Nanobody variants against a DUF5105 domain-containing protein from Schaalia cardiffensis

The surface covered by this nanobody was a mostly helical face of the DUF5105 domain-containing protein from Schaalia cardiffensis. Leucine, isoleucine and phenylalanine side chains lay there among several glutamates, and a loop containing proline and methionine ran along one side. All structures and outcomes described here were computed rather than measured, so the predicted effects on binding may be mistaken.

Target sequence: MSSQSAQAETSAPSGSGANQQLVKELKEFGISPSSEQVATLLRADTELAQLENLGLDLQLLAKTFVDKISYEVSDAQVQGDTALVTIRVSIPDFNEEASRGLEEAFTQKVAESGIDPMAPDEATLIKLFSDTVNEYLASSSFPMKSDDFTVEYVRKNGTWEMKDPTDFDRALAEFMGSPQI

Starting nanobody sequence: QVQLVESGGGLVQAGGSLRLSCAASGFSISFAVMGWYRQAPGKQRELVAAISILGRTNYGDSVKGRFTISRGNAKNTVYLQMNSLSVEDTAVYYCARVFVSSDLGMPESDVAYWGQGTQVTVSS

Predicted complex (target, then binder):
């Protein structure tokens, strides 16, 4: 009579296959912001709220931002029903390079549009700007920033859960800040 | 009909401060690169400060660290805070709108609209 214990525990960095399986399990039960949550944060910025009133598509911007967030488990140290997991989070970085690239892309889109740059239609400019922001944010050229978070997970009823999801949400919110246009 | 109306100029003692305002009408500054230029007697007009639609700034070398450009999009107004003024800052200051410029170099040929100018005179 042989009974096999299905131990899913692994020690990082013991192997890429074990790391990938743990990453899959964690992603299925992880917490990430929704595009509605990001849109709410963006609307707290007075300038972005004014731009939305003028026609900037903040809902699409928020969705595009969320779609660009990535999570990568870089280390996992499992001991029984607990694990210390290092998660690298990458998000769009609204820095000087991003601002310069966005404004250059907007200049190009205006030039291609055929509008009179000396007397432009404001509604058309707002649409072009909104399109530019979302296209550039979605592109591989938009700069990214990353940080590492060490998070404790516990296994309950066969599934892994963050021990303190509120602490992680708070740290992630500080890292994300408010994007600027 | 686009208008740019400068205010806040005047006479100030060296070492003093002034704040210039430029009220825009006929367009939204939210989608414009805005700038301040100045022309001293006998000199060519020069860029003082520029601000992009996303708040990036560029300053002339002689004013960097002393002057600050800002914008109040809700008031459709651009500001120039001028600190530590010297006699060399005496000039007519002009608000300008430039259509877009990613590097904020802003040669005069790219200026779409000029204000009427406001005189700043710094006495020693």
């Amino acid at each position: 009579m042989s009974s096999q214990s299905a131990q899913a525990e692994t020690s990082a960095p013991s192997g890429s296959g074990a790391n990938q399986q743990l990453v899959k399990e964690l992603k299925e039960f992880g917490i990430s912001p929704s595009s509605e949550q990001v849109a709410t944060l963006l609307r707290a910025d007075t300038e972005l709220a004014q731009l939305e009133n003028l026609g900037l598509d903040l809902q699409l911007l928020a969705k595009t931002f969320v779609d660009k967030i990535s999570y990568e488990v870089s280390d996992a140290q499992v001991q029984g029903d607990t694990a210390l997991v290092t998660i690298r989070v990458s998000i769009p970085d609204f820095n000087e390079e991003a601002s310069r690239g966005l404004e250059e892309a907007f200049t190009q889109k205006v030039a291609e549009s055929g509008i009179d740059p000396m007397a432009p239609d404001e509604a058309t400019l707002i649409k072009l700007f909104s399109d530019t922001v979302n296209e550039y944010l979605a592109s591989s050229s938009f700069p990214m920033k990353s940080d590492d978070f060490t998070v404790e997970y516990v296994r309950k009823n066969g599934t892994w859960e963050m021990k303190d999801p509120t602490d992680f949400d708070r740290a992630l919110a500080e890292f994300m800040g408010s994007p600027q246009i | 009909q686009v208008q740019l109306v400068e205010s806040g100029g005047g006479l100030v003692q060296a070492g003093g401060s002034l704040r210039l305002s430029c009220a825009a009408s006929g367009f939204s500054i939210s989608f414009a690169v805005m700038g301040w230029y100045r022309q001293a007697p006998g000199k060519q007009r020069e860029l003082v400060a520029a601000i992009s639609i996303l708040g990036r700034t560029n300053y002339g070398d002689s004013v960097k660290g002393r002057f600050t450009i800002s914008r109040g999009n809700a008031k459709n107004t651009v500001y120039l805070q001028m600190n530590s003024l010297s006699v060399e800052d005496t000039a007519v200051y002009y608000c300008a709108r430039v259509f877009v410029s990613s590097d904020l170099g802003m040669p005069e040929s790219d200026v779409a609209y000029w204000g009427q100018g406001t005189q700043v005179t710094v006495s020693s």

Residues are numbered sequentially along each chain, without an antibody numbering scheme. In the starting model, the binder's CDR1 sat against target L51, I126 and F129, CDR2 lay along the helix from target E96 to F106, and CDR3 reached the loop around target P117 and M118. Each step made one substitution in the current lead, meaning the best design so far, and was judged against it.

In the first step, F31Q in CDR1 was predicted to be severely detrimental to binding. Binder F31 had rested against target L51, I126 and F129, a hydrophobic patch formed by neighbouring helices. The glutamine variant could not be placed on the target with confidence, so its contacts were unknown. The likely cause was that a flexible, polar amide covered this patch poorly compared with an aromatic ring. The starting design remained the lead.

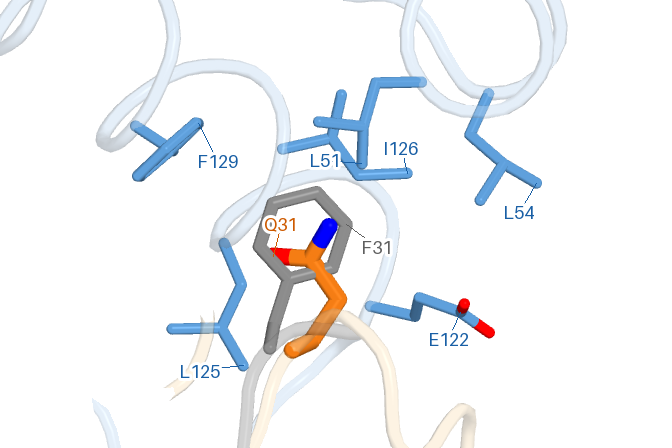
F31Q, with the variant laid onto the earlier design's pose, showing the old side chain in gray, the new one in orange and target residues including L51, I126 and F129 in blue. These views use one predicted model apiece and draw its polar contacts as dashes; only those that persist from model to model count as bonds in the text.

Relative to the current lead, S30I in CDR1 strengthened the modelled association with the target. Serine had only grazed target L51, whereas isoleucine packed against it. Elsewhere, binder F31 gained contact with target L125, and binder S102 with target E103. A side chain with more hydrocarbon probably suited the neighbourhood of a leucine better than a small hydroxyl group did. S30I was carried forward.

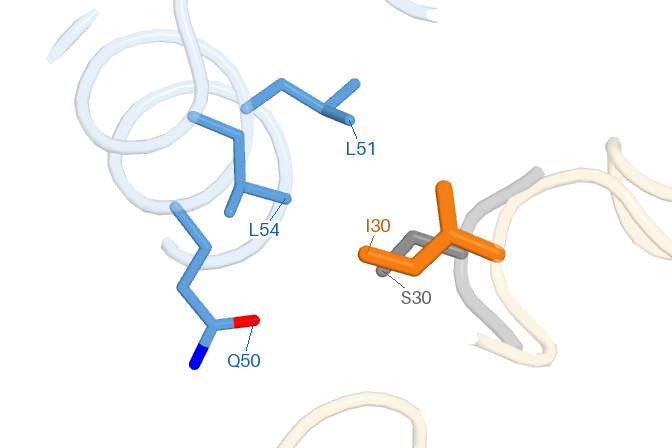
S30I beside target Q50, L51 and L54.

In the S101L variant, predicted recognition of the target was poorer than in the current lead. Binder S101, in CDR3, had made only glancing contact with target T107, and leucine extended along the helix to meet target T107, V110 and A111. Its neighbours lost contacts, however: binder V100 came away from target T107, and binder S102 from target E103. The larger side chain may have made room for itself by displacing the loop, at a greater cost than its own packing repaid. Serine was kept.

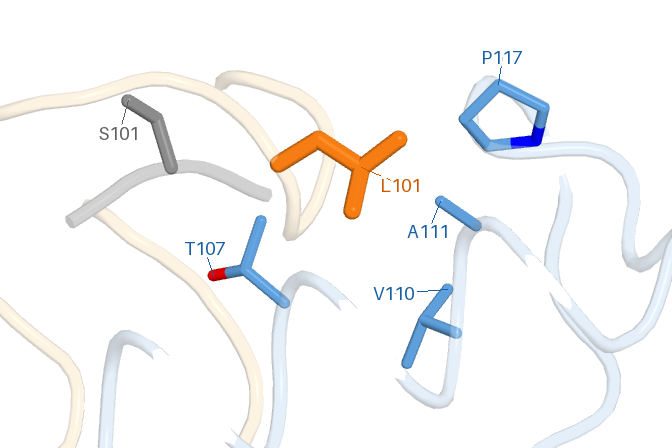
S101L with target T107, V110, A111 and P117.

As far as computed binding went, S28A in CDR1 was highly detrimental. The hydroxyl of binder S28 had formed a hydrogen bond with target E122, and the alanine variant yielded no reliable binding pose. Because alanine differs from serine only in lacking that hydroxyl, the result suggested that this small polar group helped to position CDR1 against the target. The substitution was dropped.

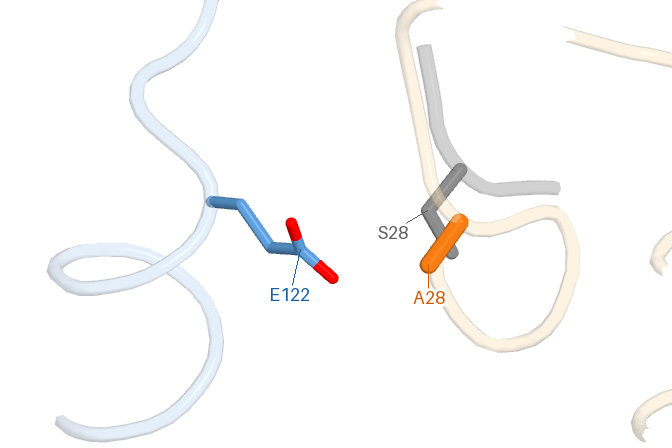
S28A next to target E122.

Compared with the current lead, L54R in CDR2 greatly weakened the predicted association. Binder L54 had nestled against target S99, L102 and E103, with its backbone hydrogen-bonded to E103. The arginine variant had no dependable placement from which to read contacts. Although a glutamate was close by, the leucine occupied a partly nonpolar site, where a long, charged side chain was probably hard to fit and costly to strip of water. Leucine stayed.

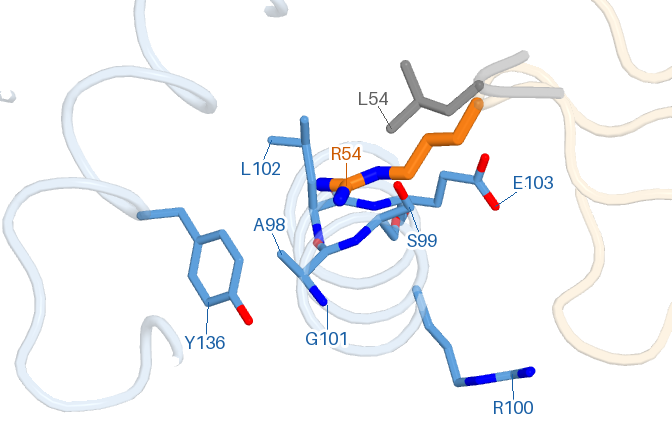
L54R, with the variant laid onto the earlier design's pose, among target residues including S99, R100, L102 and E103.

With F99Y in CDR3, modelled recognition of the target was about equal to that of the current lead. Binder F99 lay against target P117, and tyrosine preserved that contact while also reaching target V110. The aromatic ring common to both residues seemed to be what mattered, and the added hydroxyl brought no evident benefit or penalty. The lead retained phenylalanine.

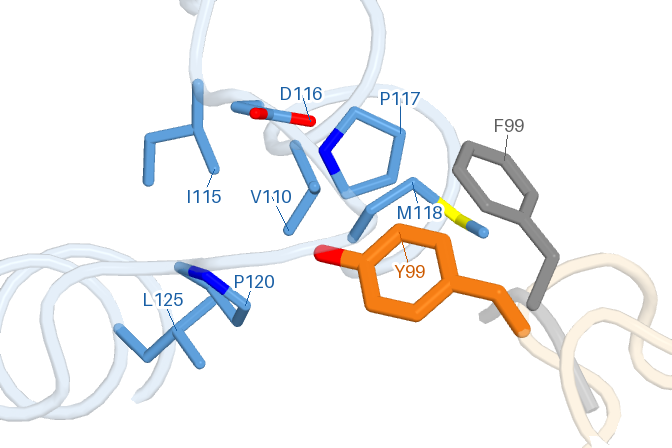
F99Y with target V110, L125 and loop residues including I115, P117 and P120.

For binding to the target, A112D in CDR3 was predicted to be beneficial. Alanine had packed against target M118, while aspartate only brushed it, so the local contacts did not explain the gain. New interactions appeared elsewhere: binder V2 met target M118, binder R71 formed a salt bridge with target E47, and binder F99 reached target L125. The substitution may have acted indirectly, by adjusting the loop or the seating of the nanobody. It was carried forward, making the lead S30I/A112D.

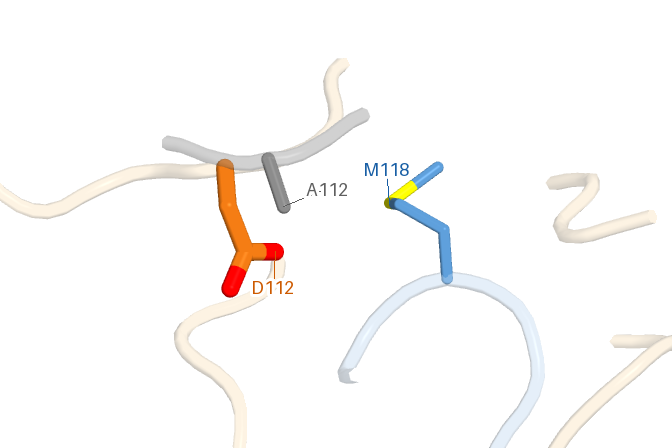
A112D beside target M118.

Against this lead, I30V left the computed association essentially unaltered. Valine, one carbon smaller than isoleucine, scarcely reached target L51. Binder F99 gained contact with target V110, and the salt bridge between binder R71 and target E47 disappeared. Close packing on L51 therefore seemed dispensable, and the earlier advantage of isoleucine over serine may have owed more to nonpolar character than to an exact fit. Isoleucine remained in the lead.

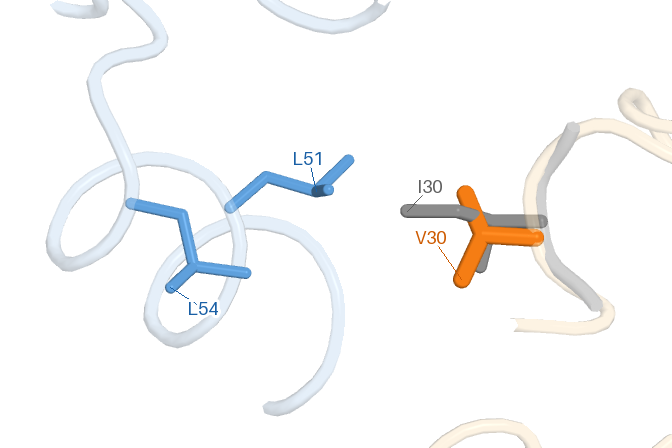
I30V near target L51 and L54.

The L54A variant was predicted to recognise the target less well than the current lead. Alanine at this CDR2 position kept the backbone hydrogen bond to target E103 and still touched target S99 and E103, but it fell short of target L102 and F129, which leucine had reached. The contacts of binder V2 with target M118 and of binder R71 with target E47 were also lost. With the backbone interaction intact, the missing hydrophobic packing was the most plausible cause. The substitution was not adopted.

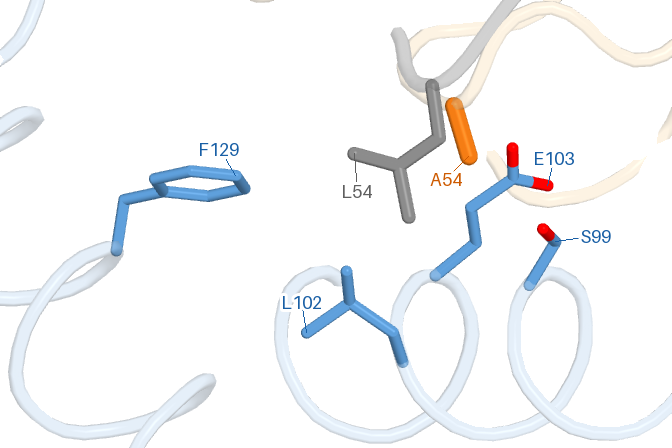
L54A with target S99, L102, E103 and F129.

In terms of predicted binding, S28Y was detrimental. In the model of the current lead, binder S28 made only light contact with target E122. Tyrosine lay against both E122 and the target's own L54, so a loss of contact could not account for the result. One possibility was that the site suited a small polar residue, since tyrosine adds a bulky ring and holds its hydroxyl much farther from the backbone. Serine was again retained.

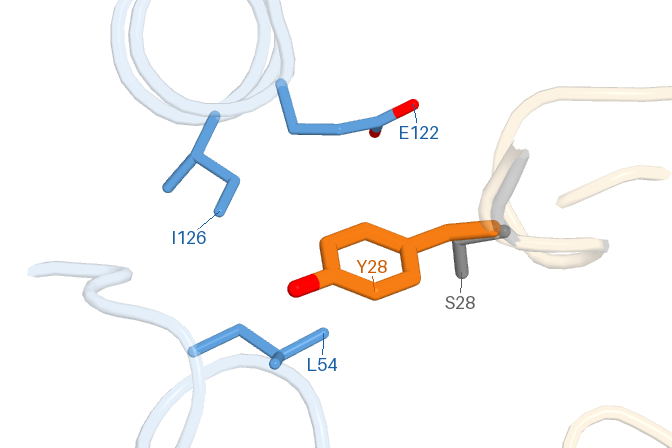
S28Y with target L54, E122 and I126.

Relative to the current lead, I30L made no appreciable difference to the modelled association. Leucine packed against target L51 as isoleucine had, and also against target Q50. Together with the valine result, this suggested that the position was fairly indifferent to the size and branching of these aliphatic side chains. The lead was unchanged.

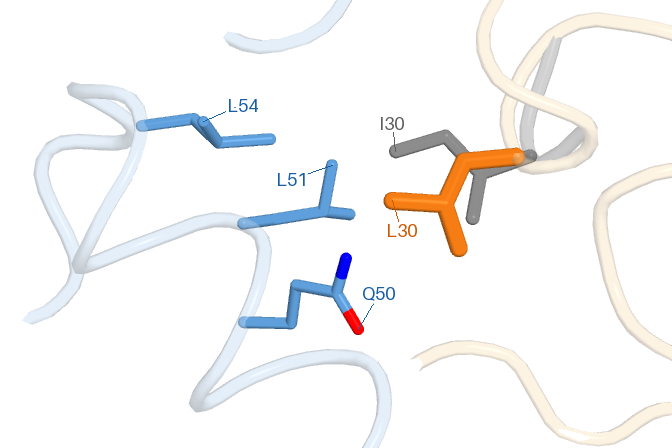
I30L beside target Q50, L51 and L54.

In the R56T variant, computed recognition of the target fell below that of the current lead. Binder R56, in CDR2, had stretched along target E96, S99 and R100 and formed a salt bridge with target E103. The much shorter threonine only skimmed S99 and E103. Binder F99 picked up target V110, while binder R71 lost its salt bridge to target E47. Removing the arginine also removed a positive charge close to target R100, but any relief was apparently outweighed by the lost ion pair and packing. Arginine was kept.

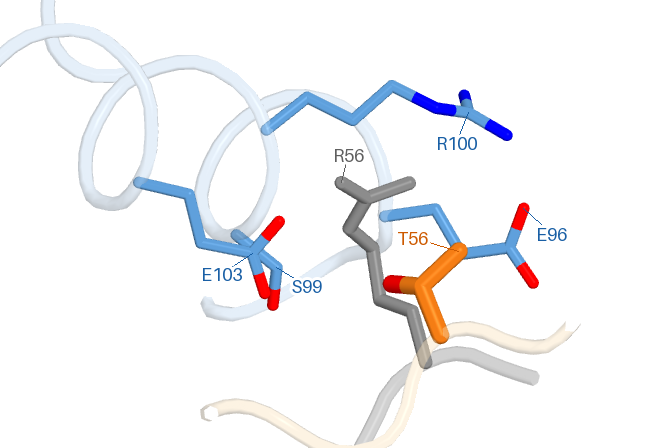
R56T with target E96, S99, R100 and E103.

As for binding the target, I30R was beneficial in the prediction. Arginine maintained the packing against target L51 and added a salt bridge to target E47, which binder R71 no longer engaged. Binder V2 lost contact with target M118, and binder F99 gained target V110. Arginine probably suited this spot because its hydrocarbon stem could lie against the leucine while its charged tip reached the glutamate, which none of the aliphatic residues could pair with. It was carried forward along with D112.

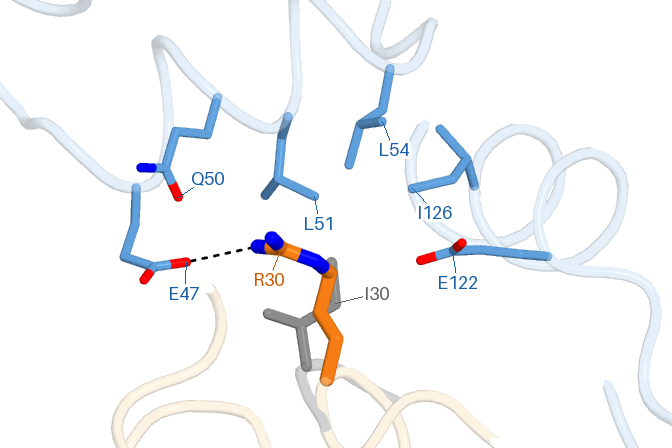
I30R among target residues including E47, Q50, L51 and L54.

Set against the new lead, F99K weakened the predicted association. The ring of binder F99 had been surrounded by target V110, I115, P117, P120 and L125, whereas lysine made no persistent contact with the target. Other parts of CDR3 loosened too: binder R97 lost its hydrogen bond to the backbone of target P117, binder V100 left target V110, and the backbone of binder S102 lost its hydrogen bond to target T107. The ring appeared to anchor the loop in a nonpolar hollow that offered little to a charged amine. Phenylalanine stayed.

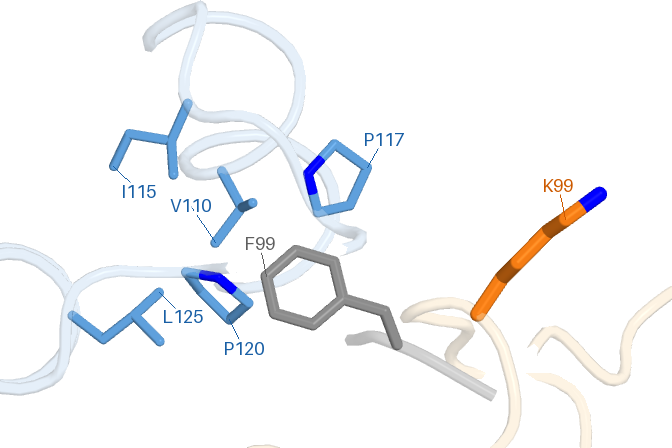
F99K with target V110, I115, P117, P120 and L125.

In the L54K variant, recognition of the target was predicted to be far poorer than in the current lead. Binder L54 had contacted target S99, L102, E103 and F129, and with lysine no trustworthy pose emerged. Lysine thus behaved like arginine, and both were more damaging than alanine. This pattern suggested that placing a long, positively charged side chain near target L102 and F129 cost more than leaving the space unfilled. Leucine was retained.

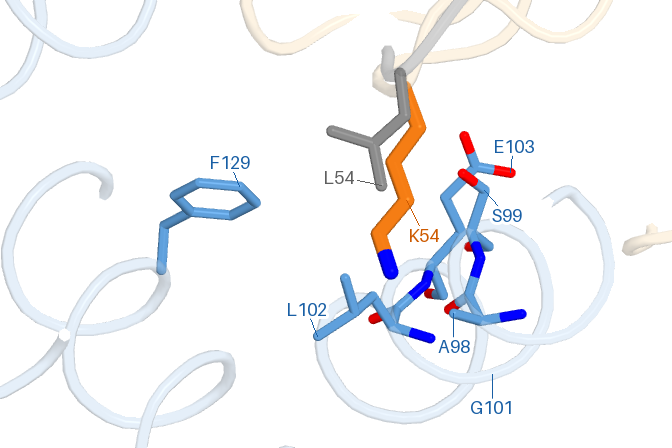
L54K, with the variant laid onto the earlier design's pose, among target residues including S99, L102, E103 and F129.

The best design of the series was S30R/A112D, written relative to the starting sequence. Its predicted binding was far better than that of the start, although its modelled interface carried only moderate confidence.

Final nanobody sequence: QVQLVESGGGLVQAGGSLRLSCAASGFSIRFAVMGWYRQAPGKQRELVAAISILGRTNYGDSVKGRFTISRGNAKNTVYLQMNSLSVEDTAVYYCARVFVSSDLGMPESDVDYWGQGTQVTVSS

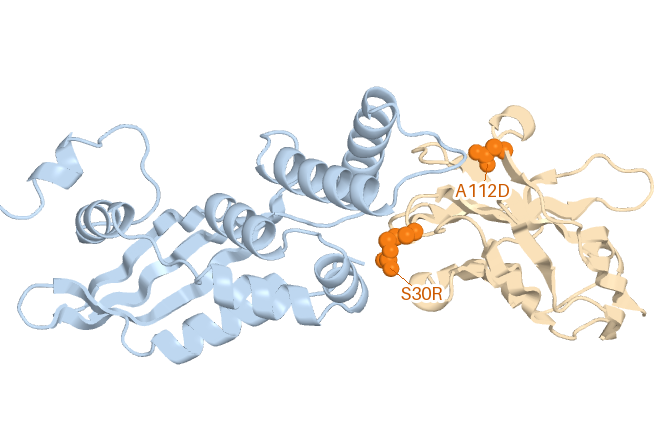
The whole final complex, with the target in pale blue, the binder in pale orange and the side chains that differ from the start, R30 and D112, as orange spheres.

Overall, the predictions favored a binder with hydrophobic anchors in each CDR. These were F31 against target L125, I126 and F129, L54 reaching target L102 and F129, and an aromatic ring at position 99, either phenylalanine or tyrosine, beside target P117. Around them, the models preferred polar partners for the target's glutamates: a small serine at binder position 28 for E122, arginine at 56 for E103, and arginine at 30, which paired with E47 while covering L51. Aspartate was favored over alanine at binder position 112, for reasons its own contacts left unclear.

The predictions weighed most heavily against arginine or lysine at binder position 54, glutamine at 31 and alanine at 28. They also disfavored lysine at 99 and shorter side chains at 54 and 56. Added bulk at 28 or 101 lowered predicted binding even though the new side chains touched more of the target, so serine remained the preferred residue at both.